The target is the integrase catalytic domain of the Schizosaccharomyces pombe transposon Tf2-6 polyprotein.

Target sequence: PSERPWESLSMDFITALPESSGYNALFVVVDRFSKMAILVPCTKSITAEQTARMFDQRVIAYFGNPKEIIADNDHIFTSQTWKDFAHKYNFVMKFSLPYRPQTDGQTERTNQTVEKLLRCVCSTHPNTWVDHISLVQQSYNNAIHSATQMTPFEIVHRYS

Starting minibinder sequence: MYSEPIKIFFQTLAQLLVEADKDGEKATEKEQKKRLKKKLEEYEDIDFDKNKFVKDFLKHVKEIEKNE

Backbone model:
């Protein structure tokens, strides 16, 4: 387990979203230490190069290079483009399997919580959910987690 | 920009979901309503229909639970 924020991350795509401003999917990055999440609207057709650029701009630009990233065995993350990206930034990819021995329960519950919030936004604002993603992200990141008695924002701030 | 009721809605929902995930136990509707009304005491100075807010919030929680 990581001892600092933004060293060990998980990534996932949430699809089957209604179209909003040309987007129909969401890229989700979760810091496994703090449970802080970054939510980026995207499309189902996103490429490995576009994903790497998005990760660089929205994660690396703010928090630096991670040491490891855990993701499912998606064709994007197994691509040569993504392998070159990981080598360039010196981080290791780890892939979760359909069963769950590699993923702790806290990480999986965090992803489910974000998805539940997203589905609420899509239910209440199906044509404009993209406009509300910033609020969803900050609402989640400002929630107090009982295990730490701190918000994800507070945990990250203490180590910055 | 977001109105205060929308901010309160999503902040409260996020907190409820994070707490539910901690112990794996789902709060009853009665418990959710009591907690929500106590939370709204923090926002007595903000002018919006609190009864409608509670009704809408609980409706969305029920929809989330049905899809679990």
């Amino acid at each position: 387990p990581s001892e600092r924020p933004w060293e060990s991350l998980s990534m996932d795509f949430i699809t089957a979203l209604p179209e909003s401003s040309g987007y129909n999917a969401l890229f989700v990055v979760v810091d496994r230490f703090s449970k802080m999440a970054i939510l980026v609207p995207c499309t189902k057709s996103i490429t490995a190069e576009q994903t790497a650029r998005m990760f660089d701009q929205r994660v690396i630009a703010y928090f630096g290079n991670p040491k490891e990233i855990i993701a499912d065995n998606d064709h994007i993350f197994t691509s040569q483009t993504w392998k070159d990206f990981a080598h360039k930034y010196n981080f290791v990819m780890k892939f979760s399997l359909p069963y769950r021995p590699q993923t702790d329960g806290q990480t999986e519950r965090t992803n489910q919580t974000v998805e539940k919030l997203l589905r609420c936004v899509c239910s209440t604002h199906p044509n404009t959910w993209v406009d509300h993603i910033s609020l969803v992200q900050q609402s989640y990141n400002n929630a107090i987690h009982s295990a730490t008695q701190m918000t994800p924002f507070e945990i990250v701030h203490r180590y910055s | 920009m977001y109105s205060e009721p929308i901010k309160i809605f999503f902040q409260t929902l996020a907190q409820l979901l994070v707490e539910a995930d901690k112990d794996g136990e789902k709060a009853t509707e009665k418990e959710q309503k009591k907690r929500l009304k106590k939370k709204l005491e923090e926002y007595e100075d903000i002018d919006f229909d609190k009864n409608k807010f509670v009704k809408d919030f609980l409706k969305h929680v029920k929809e989330i639970e049905k899809n679990e």

All structures and outcomes here are computed predictions, with nothing measured at the bench.

## Trial 1: Tyr2→Met and Gln11→Thr

After Tyr2→Met and Gln11→Thr in the binder, the predicted affinity was about the same. Tyr2, in the N-terminal loop, had rested against target His132 and Leu135 and hydrogen-bonded to the Asp131 backbone. Methionine kept only Leu135, although binder Ile6 picked up His132, perhaps compensating. Position 11, on helix 1, merely grazed target Ser139 either way. The starting design remained the running best.

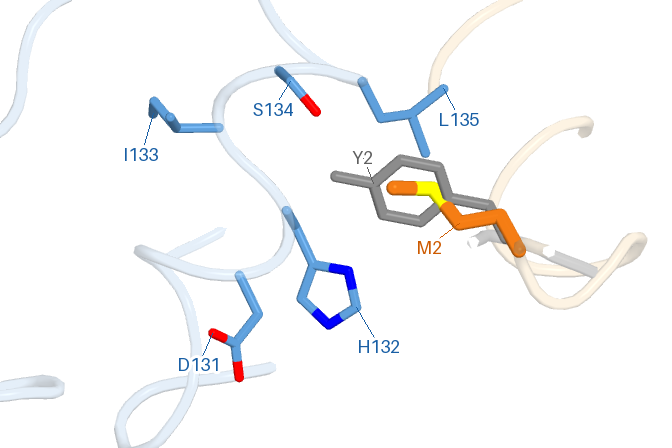
Tyr2→Met near target Asp131, His132 and Leu135, with the old side chain gray, the new one orange and target residues blue. Dashes in these pictures mark polar contacts in a single prediction; the description keeps to bonds found in a majority of the models.

## Trial 2: Leu17→Gln and Lys52→Glu

With Leu17→Gln and Lys52→Glu, the modelled interaction gained a great deal of strength over the running best. On helix 1, Gln17 kept leucine's contacts with target Lys116 and Leu117 and added Thr113, a partly polar patch that could accommodate an amide. Position 52, on helix 3, made no lasting target contact before or after.

Elsewhere, binder Ile6, Phe10 and Asp21 gained contacts, while Tyr2, Phe9 and Ala14 lost some. Because the swaps came together, neither could be given the credit, and both were carried forward.

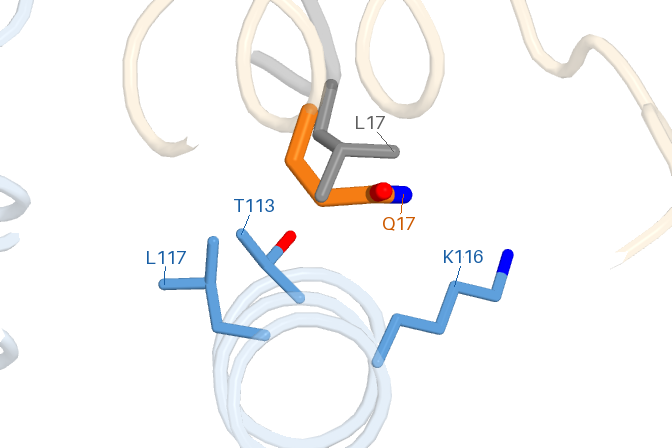
Leu17→Gln beside target Thr113, Lys116 and Leu117.

## Trial 3: Lys22→Glu

For the Lys22→Glu variant, binding was expected to be stronger than the running best's. This helix 1 lysine had simply leaned on target Ala147. Glutamate settled against His145 and Ser146 in the same target loop and hydrogen-bonded to the serine's backbone and side chain. A carboxylate is a good acceptor for backbone NH and hydroxyl groups, which probably explains the gain. The swap was kept.

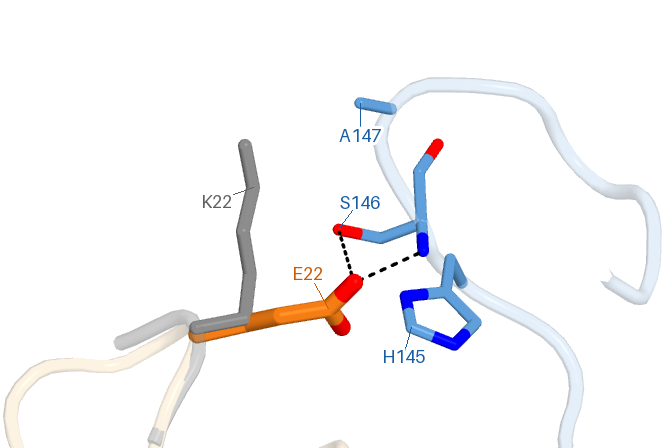
Lys22→Glu with target His145, Ser146 and Ala147.

## Trial 4: Gln15→Trp

Gln15→Trp, compared with the running best, was predicted to reduce affinity. From helix 1, Gln15 had lain against target Ala143 and Ile144 and hydrogen-bonded to the Ile144 backbone. Tryptophan kept Ala143 but bonded to the target's Asn142 backbone instead, and binder Asp21 lost touch with target Arg109. The large indole may have been an awkward fit along this loop. Glutamine stayed.

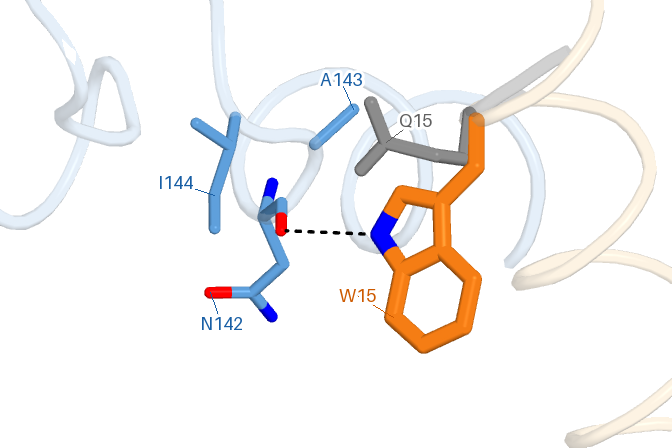
Gln15→Trp alongside target Asn142, Ala143 and Ile144.

## Trial 5: Val18→Lys

After Val18→Lys, the computed affinity was far lower than the running best's. Val18, on helix 1, had nestled among target Tyr140, Ala143 and His145. Lysine still reached both rings and even hydrogen-bonded to His145, but it lost Ala143, and binder Gln15 no longer packed against target Ile144. Most likely a long, charged side chain was costly in a site suited to a compact, nonpolar one. The swap was dropped.

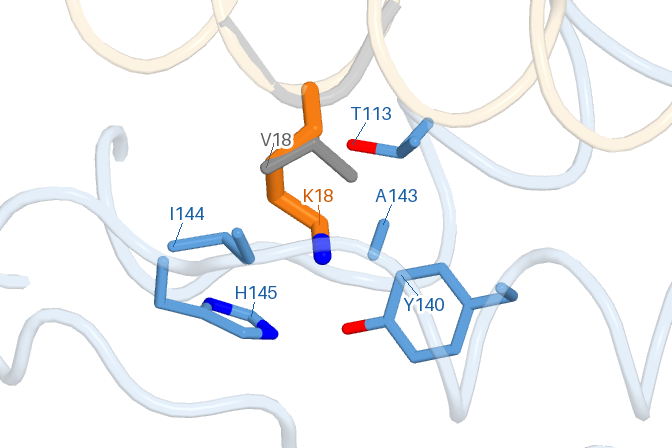
Val18→Lys among target Tyr140, Ala143 and His145.

## Trial 6: Gln15→Phe and Leu36→Trp

The predicted interaction of the variant carrying Gln15→Phe and Leu36→Trp lost strength against the running best. Phe15 only brushed target Ala143 and gave up the hydrogen bond to Ile144. On helix 2, Trp36 pressed against target Cys120, which leucine had hardly reached, while binder Leu13 and Gln17 came away from target Leu117. The added bulk may have shifted helix 1, but the effects of the swaps could not be separated. Neither was kept.

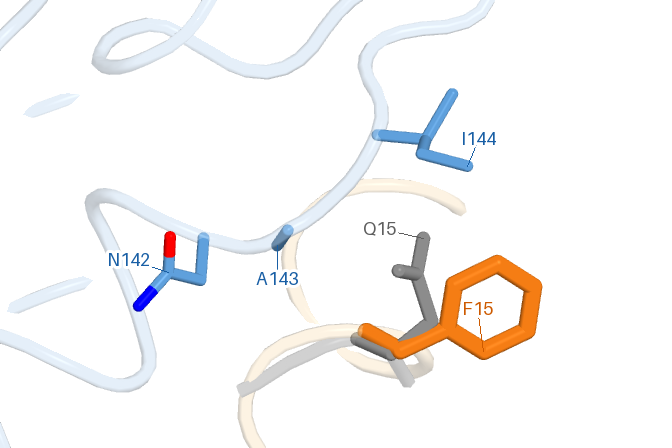
Gln15→Phe near target Asn142, Ala143 and Ile144.

## Trial 7: Lys33→Leu

For Lys33→Leu, expected binding was on par with the running best's. On helix 2, lysine's hydrogen bond to target Ser123 gave way to leucine packing against Cys120 and Ser123. Binder His60 moved from target Thr124 to Ser123, bonding to its backbone. These exchanges apparently balanced out, and Lys33 stayed.

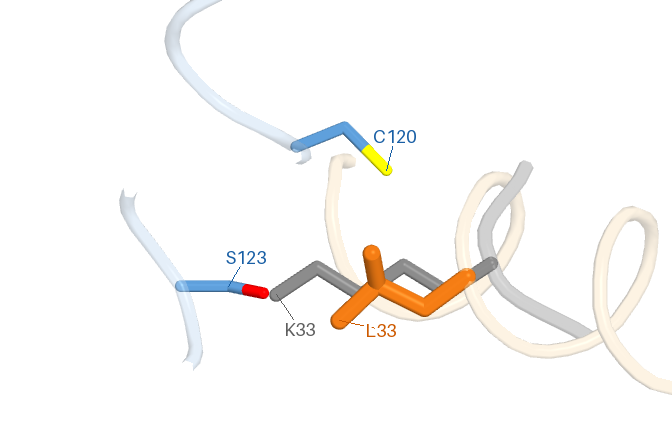
Lys33→Leu beside target Cys120 and Ser123.

## Trial 8: Leu13→Phe and Gln17→Glu

Leu13→Phe with Gln17→Glu was predicted to reduce affinity relative to the running best. On helix 1, Phe13 kept leucine's contacts with target Leu117 and Cys120 and added Val121. Glu17, however, only skimmed target Thr113, Lys116 and Leu117, and binder Asp21 lost its salt bridge to Lys116. Binder Phe57 also left target Cys120. Either crowding by the ring or the new charge near Asp21 could have been responsible. Both swaps were discarded.

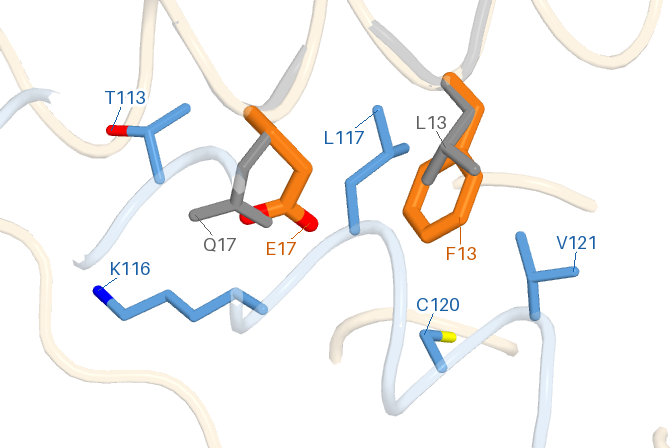
Leu13→Phe and Gln17→Glu with target Thr113, Lys116, Leu117, Cys120 and Val121.

## Trial 9: Phe10→His

After Phe10→His, the predicted affinity was higher than the running best's. This helix 1 phenylalanine had contacted target Val121, His132, Leu135 and Val136. Histidine kept only His132 and Leu135 but added a hydrogen bond to His132. A ring that could both pack and make a polar contact seemed to be worth more here than broader hydrophobic coverage. His10 joined the running best.

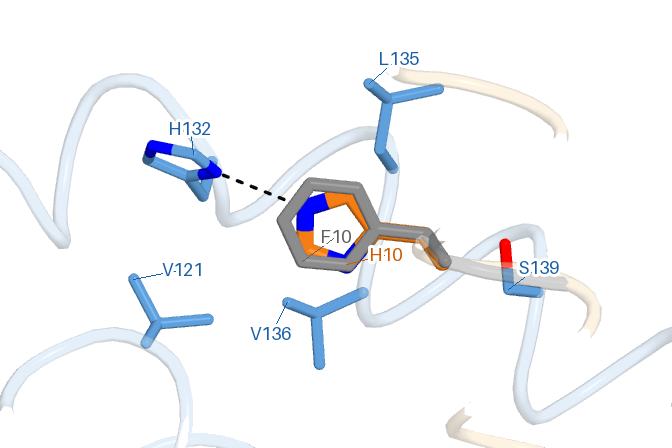
Phe10→His among target Val121, His132, Leu135 and Val136.

## Trial 10: Gln15→Tyr

The modelled interaction of the Gln15→Tyr variant roughly kept the strength of the running best. Tyrosine scarcely reached target Ala143 and lost Ile144 altogether, so glutamine's hydrogen bond there appeared dispensable. New contacts may have compensated, including binder Glu22 bonding to the target's Ala147 backbone, but they did not clearly explain why tyrosine fared better than tryptophan. Gln15 was retained.

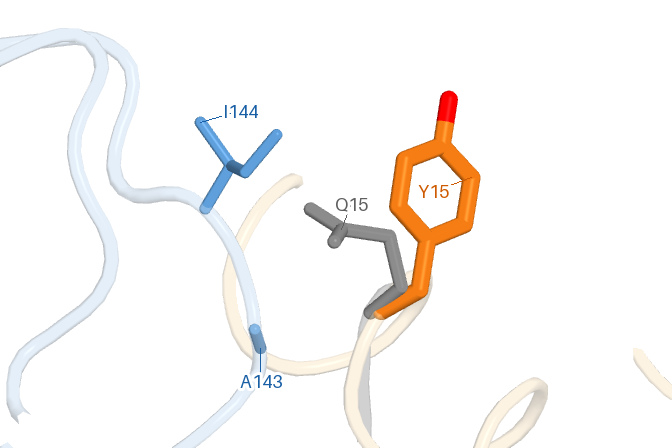
Gln15→Tyr next to target Ala143 and Ile144.

## Trial 11: Gln17→Glu and Glu22→Gln

With Gln17→Glu and Glu22→Gln, binding was expected to be about level with the running best's. Glu17 lay against target Lys116 and Leu117 but lost Thr113. Gln22 preserved the hydrogen bonding to target Ser146 and added bonds to His145 and, through its own backbone, Arg109.

This suggested that hydrogen bonding mattered more than negative charge at position 22. It also cast suspicion on Phe13 in trial 8, although that swap was never tested alone. The running best was unchanged.

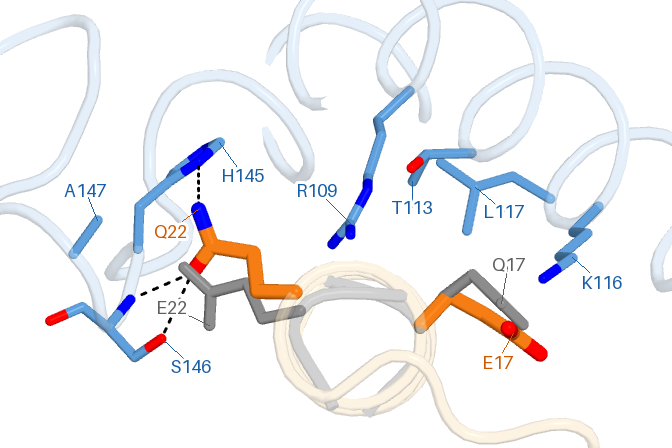
Gln17→Glu and Glu22→Gln with target Arg109, Thr113, Lys116, Leu117, His145 and Ser146.

## Trial 12: Gln17→Leu

Gln17→Leu, compared with the running best, was predicted to roughly preserve affinity. The restored leucine kept target Lys116 and Leu117 but not Thr113. Binder Asp21 traded its bonds to target Thr113 and Lys116 for a salt bridge to Arg109. Glutamine was thus unnecessary in this background. The large gain in trial 2 may have involved Glu52 or depended on the earlier sequence, and the contacts did not settle which. Gln17 stayed.

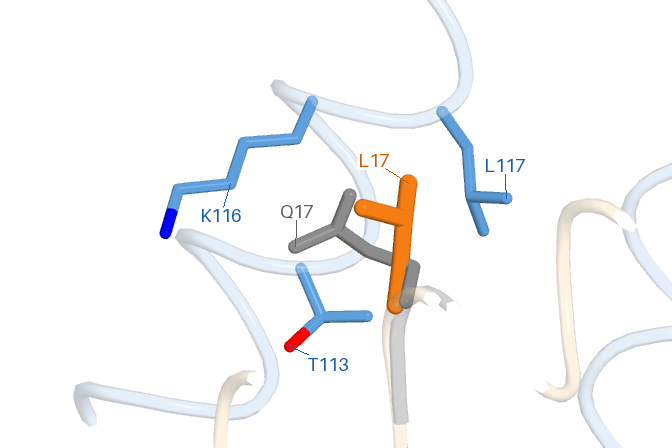
Gln17→Leu beside target Thr113, Lys116 and Leu117.

## Trial 13: His10→Thr

After His10→Thr, the computed affinity fell far below the running best's. Threonine sat against target Leu135, Val136 and Ser139, but neither packed against His132 nor bonded to it. Binder Lys33 also lost its hydrogen bond to target Ser123. Since phenylalanine and histidine had both reached His132, the short, branched side chain probably lacked the reach and flat surface this site favored. His10 was retained.

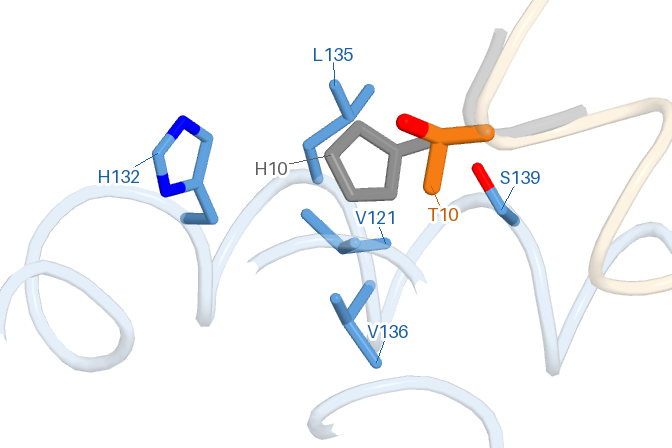
His10→Thr with target His132, Leu135, Val136 and Ser139.

## Trial 14: Gln11→Ala and Phe53→Ser

With Gln11→Ala and Phe53→Ser, the predicted interaction lost strength against the running best. Ala11 kept the hydrogen bond from its backbone to target Ser139. On helix 3, Phe53 had fitted against target Val121, His125 and His132, whereas serine made only glancing contact with Thr124 and His132. Lost aromatic packing was the likelier cause, though the pairing left that unproven. Neither swap was carried forward.

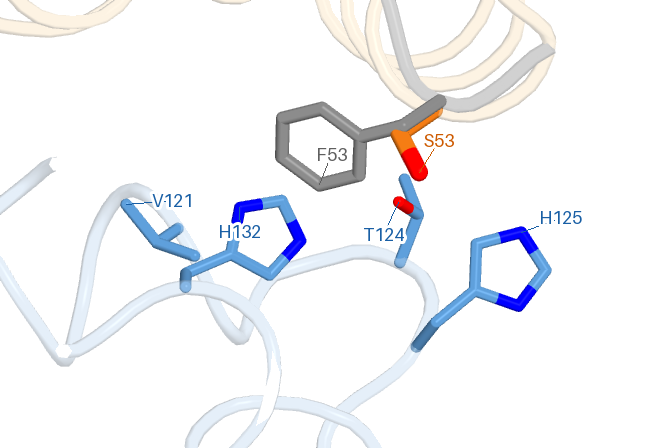
Phe53→Ser near target Val121, Thr124, His125 and His132.

## Trial 15: Gln11→His

For Gln11→His, expected binding was much the same as the running best's. Histidine only grazed target Ser139, and the hydrogen bond from the binder's backbone disappeared at no evident cost, suggesting that this position contributed little. The swap was not kept.

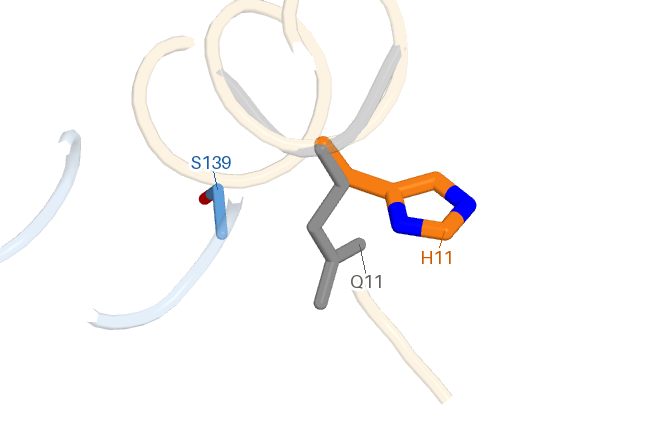
Gln11→His beside target Ser139.

## The final design and what the target favors

The best design overall came from trial 9. It carried Phe10→His, Leu17→Gln, Lys22→Glu and Lys52→Glu, and was predicted to bind far more strongly than the start, with a confidently modelled interface.

Final sequence: MYSEPIKIFHQTLAQLQVEADEDGEKATEKEQKKRLKKKLEEYEDIDFDKNEFVKDFLKHVKEIEKNE

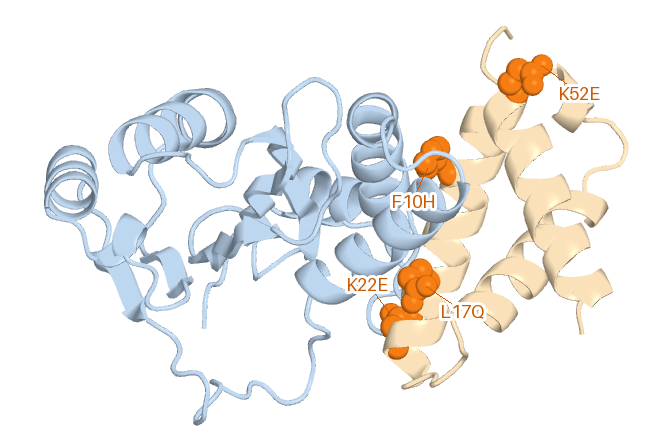
The final complex, with the target pale blue, the binder pale orange and side chains that differ from the start as orange spheres.

The predictions favored a binder whose helix 1 carried most of the interface. The clearest preferences were for a hydrogen-bonding ring at position 10 against target His132, a compact nonpolar residue at 18 among target Tyr140, Ala143 and His145, and glutamate, or probably glutamine, at 22 to engage target Ser146. Paired swaps gave more tentative support to leucine at 13 against target Leu117 and Cys120, and to an aromatic ring at 53 against target Val121, His125 and His132.

Binder positions 2, 11, 17 and 33 tolerated change, while the role of Glu52 remained unresolved. The predictions argued most strongly against lysine at 18 and threonine at 10, and also against tryptophan at 15, where glutamine or tyrosine served better.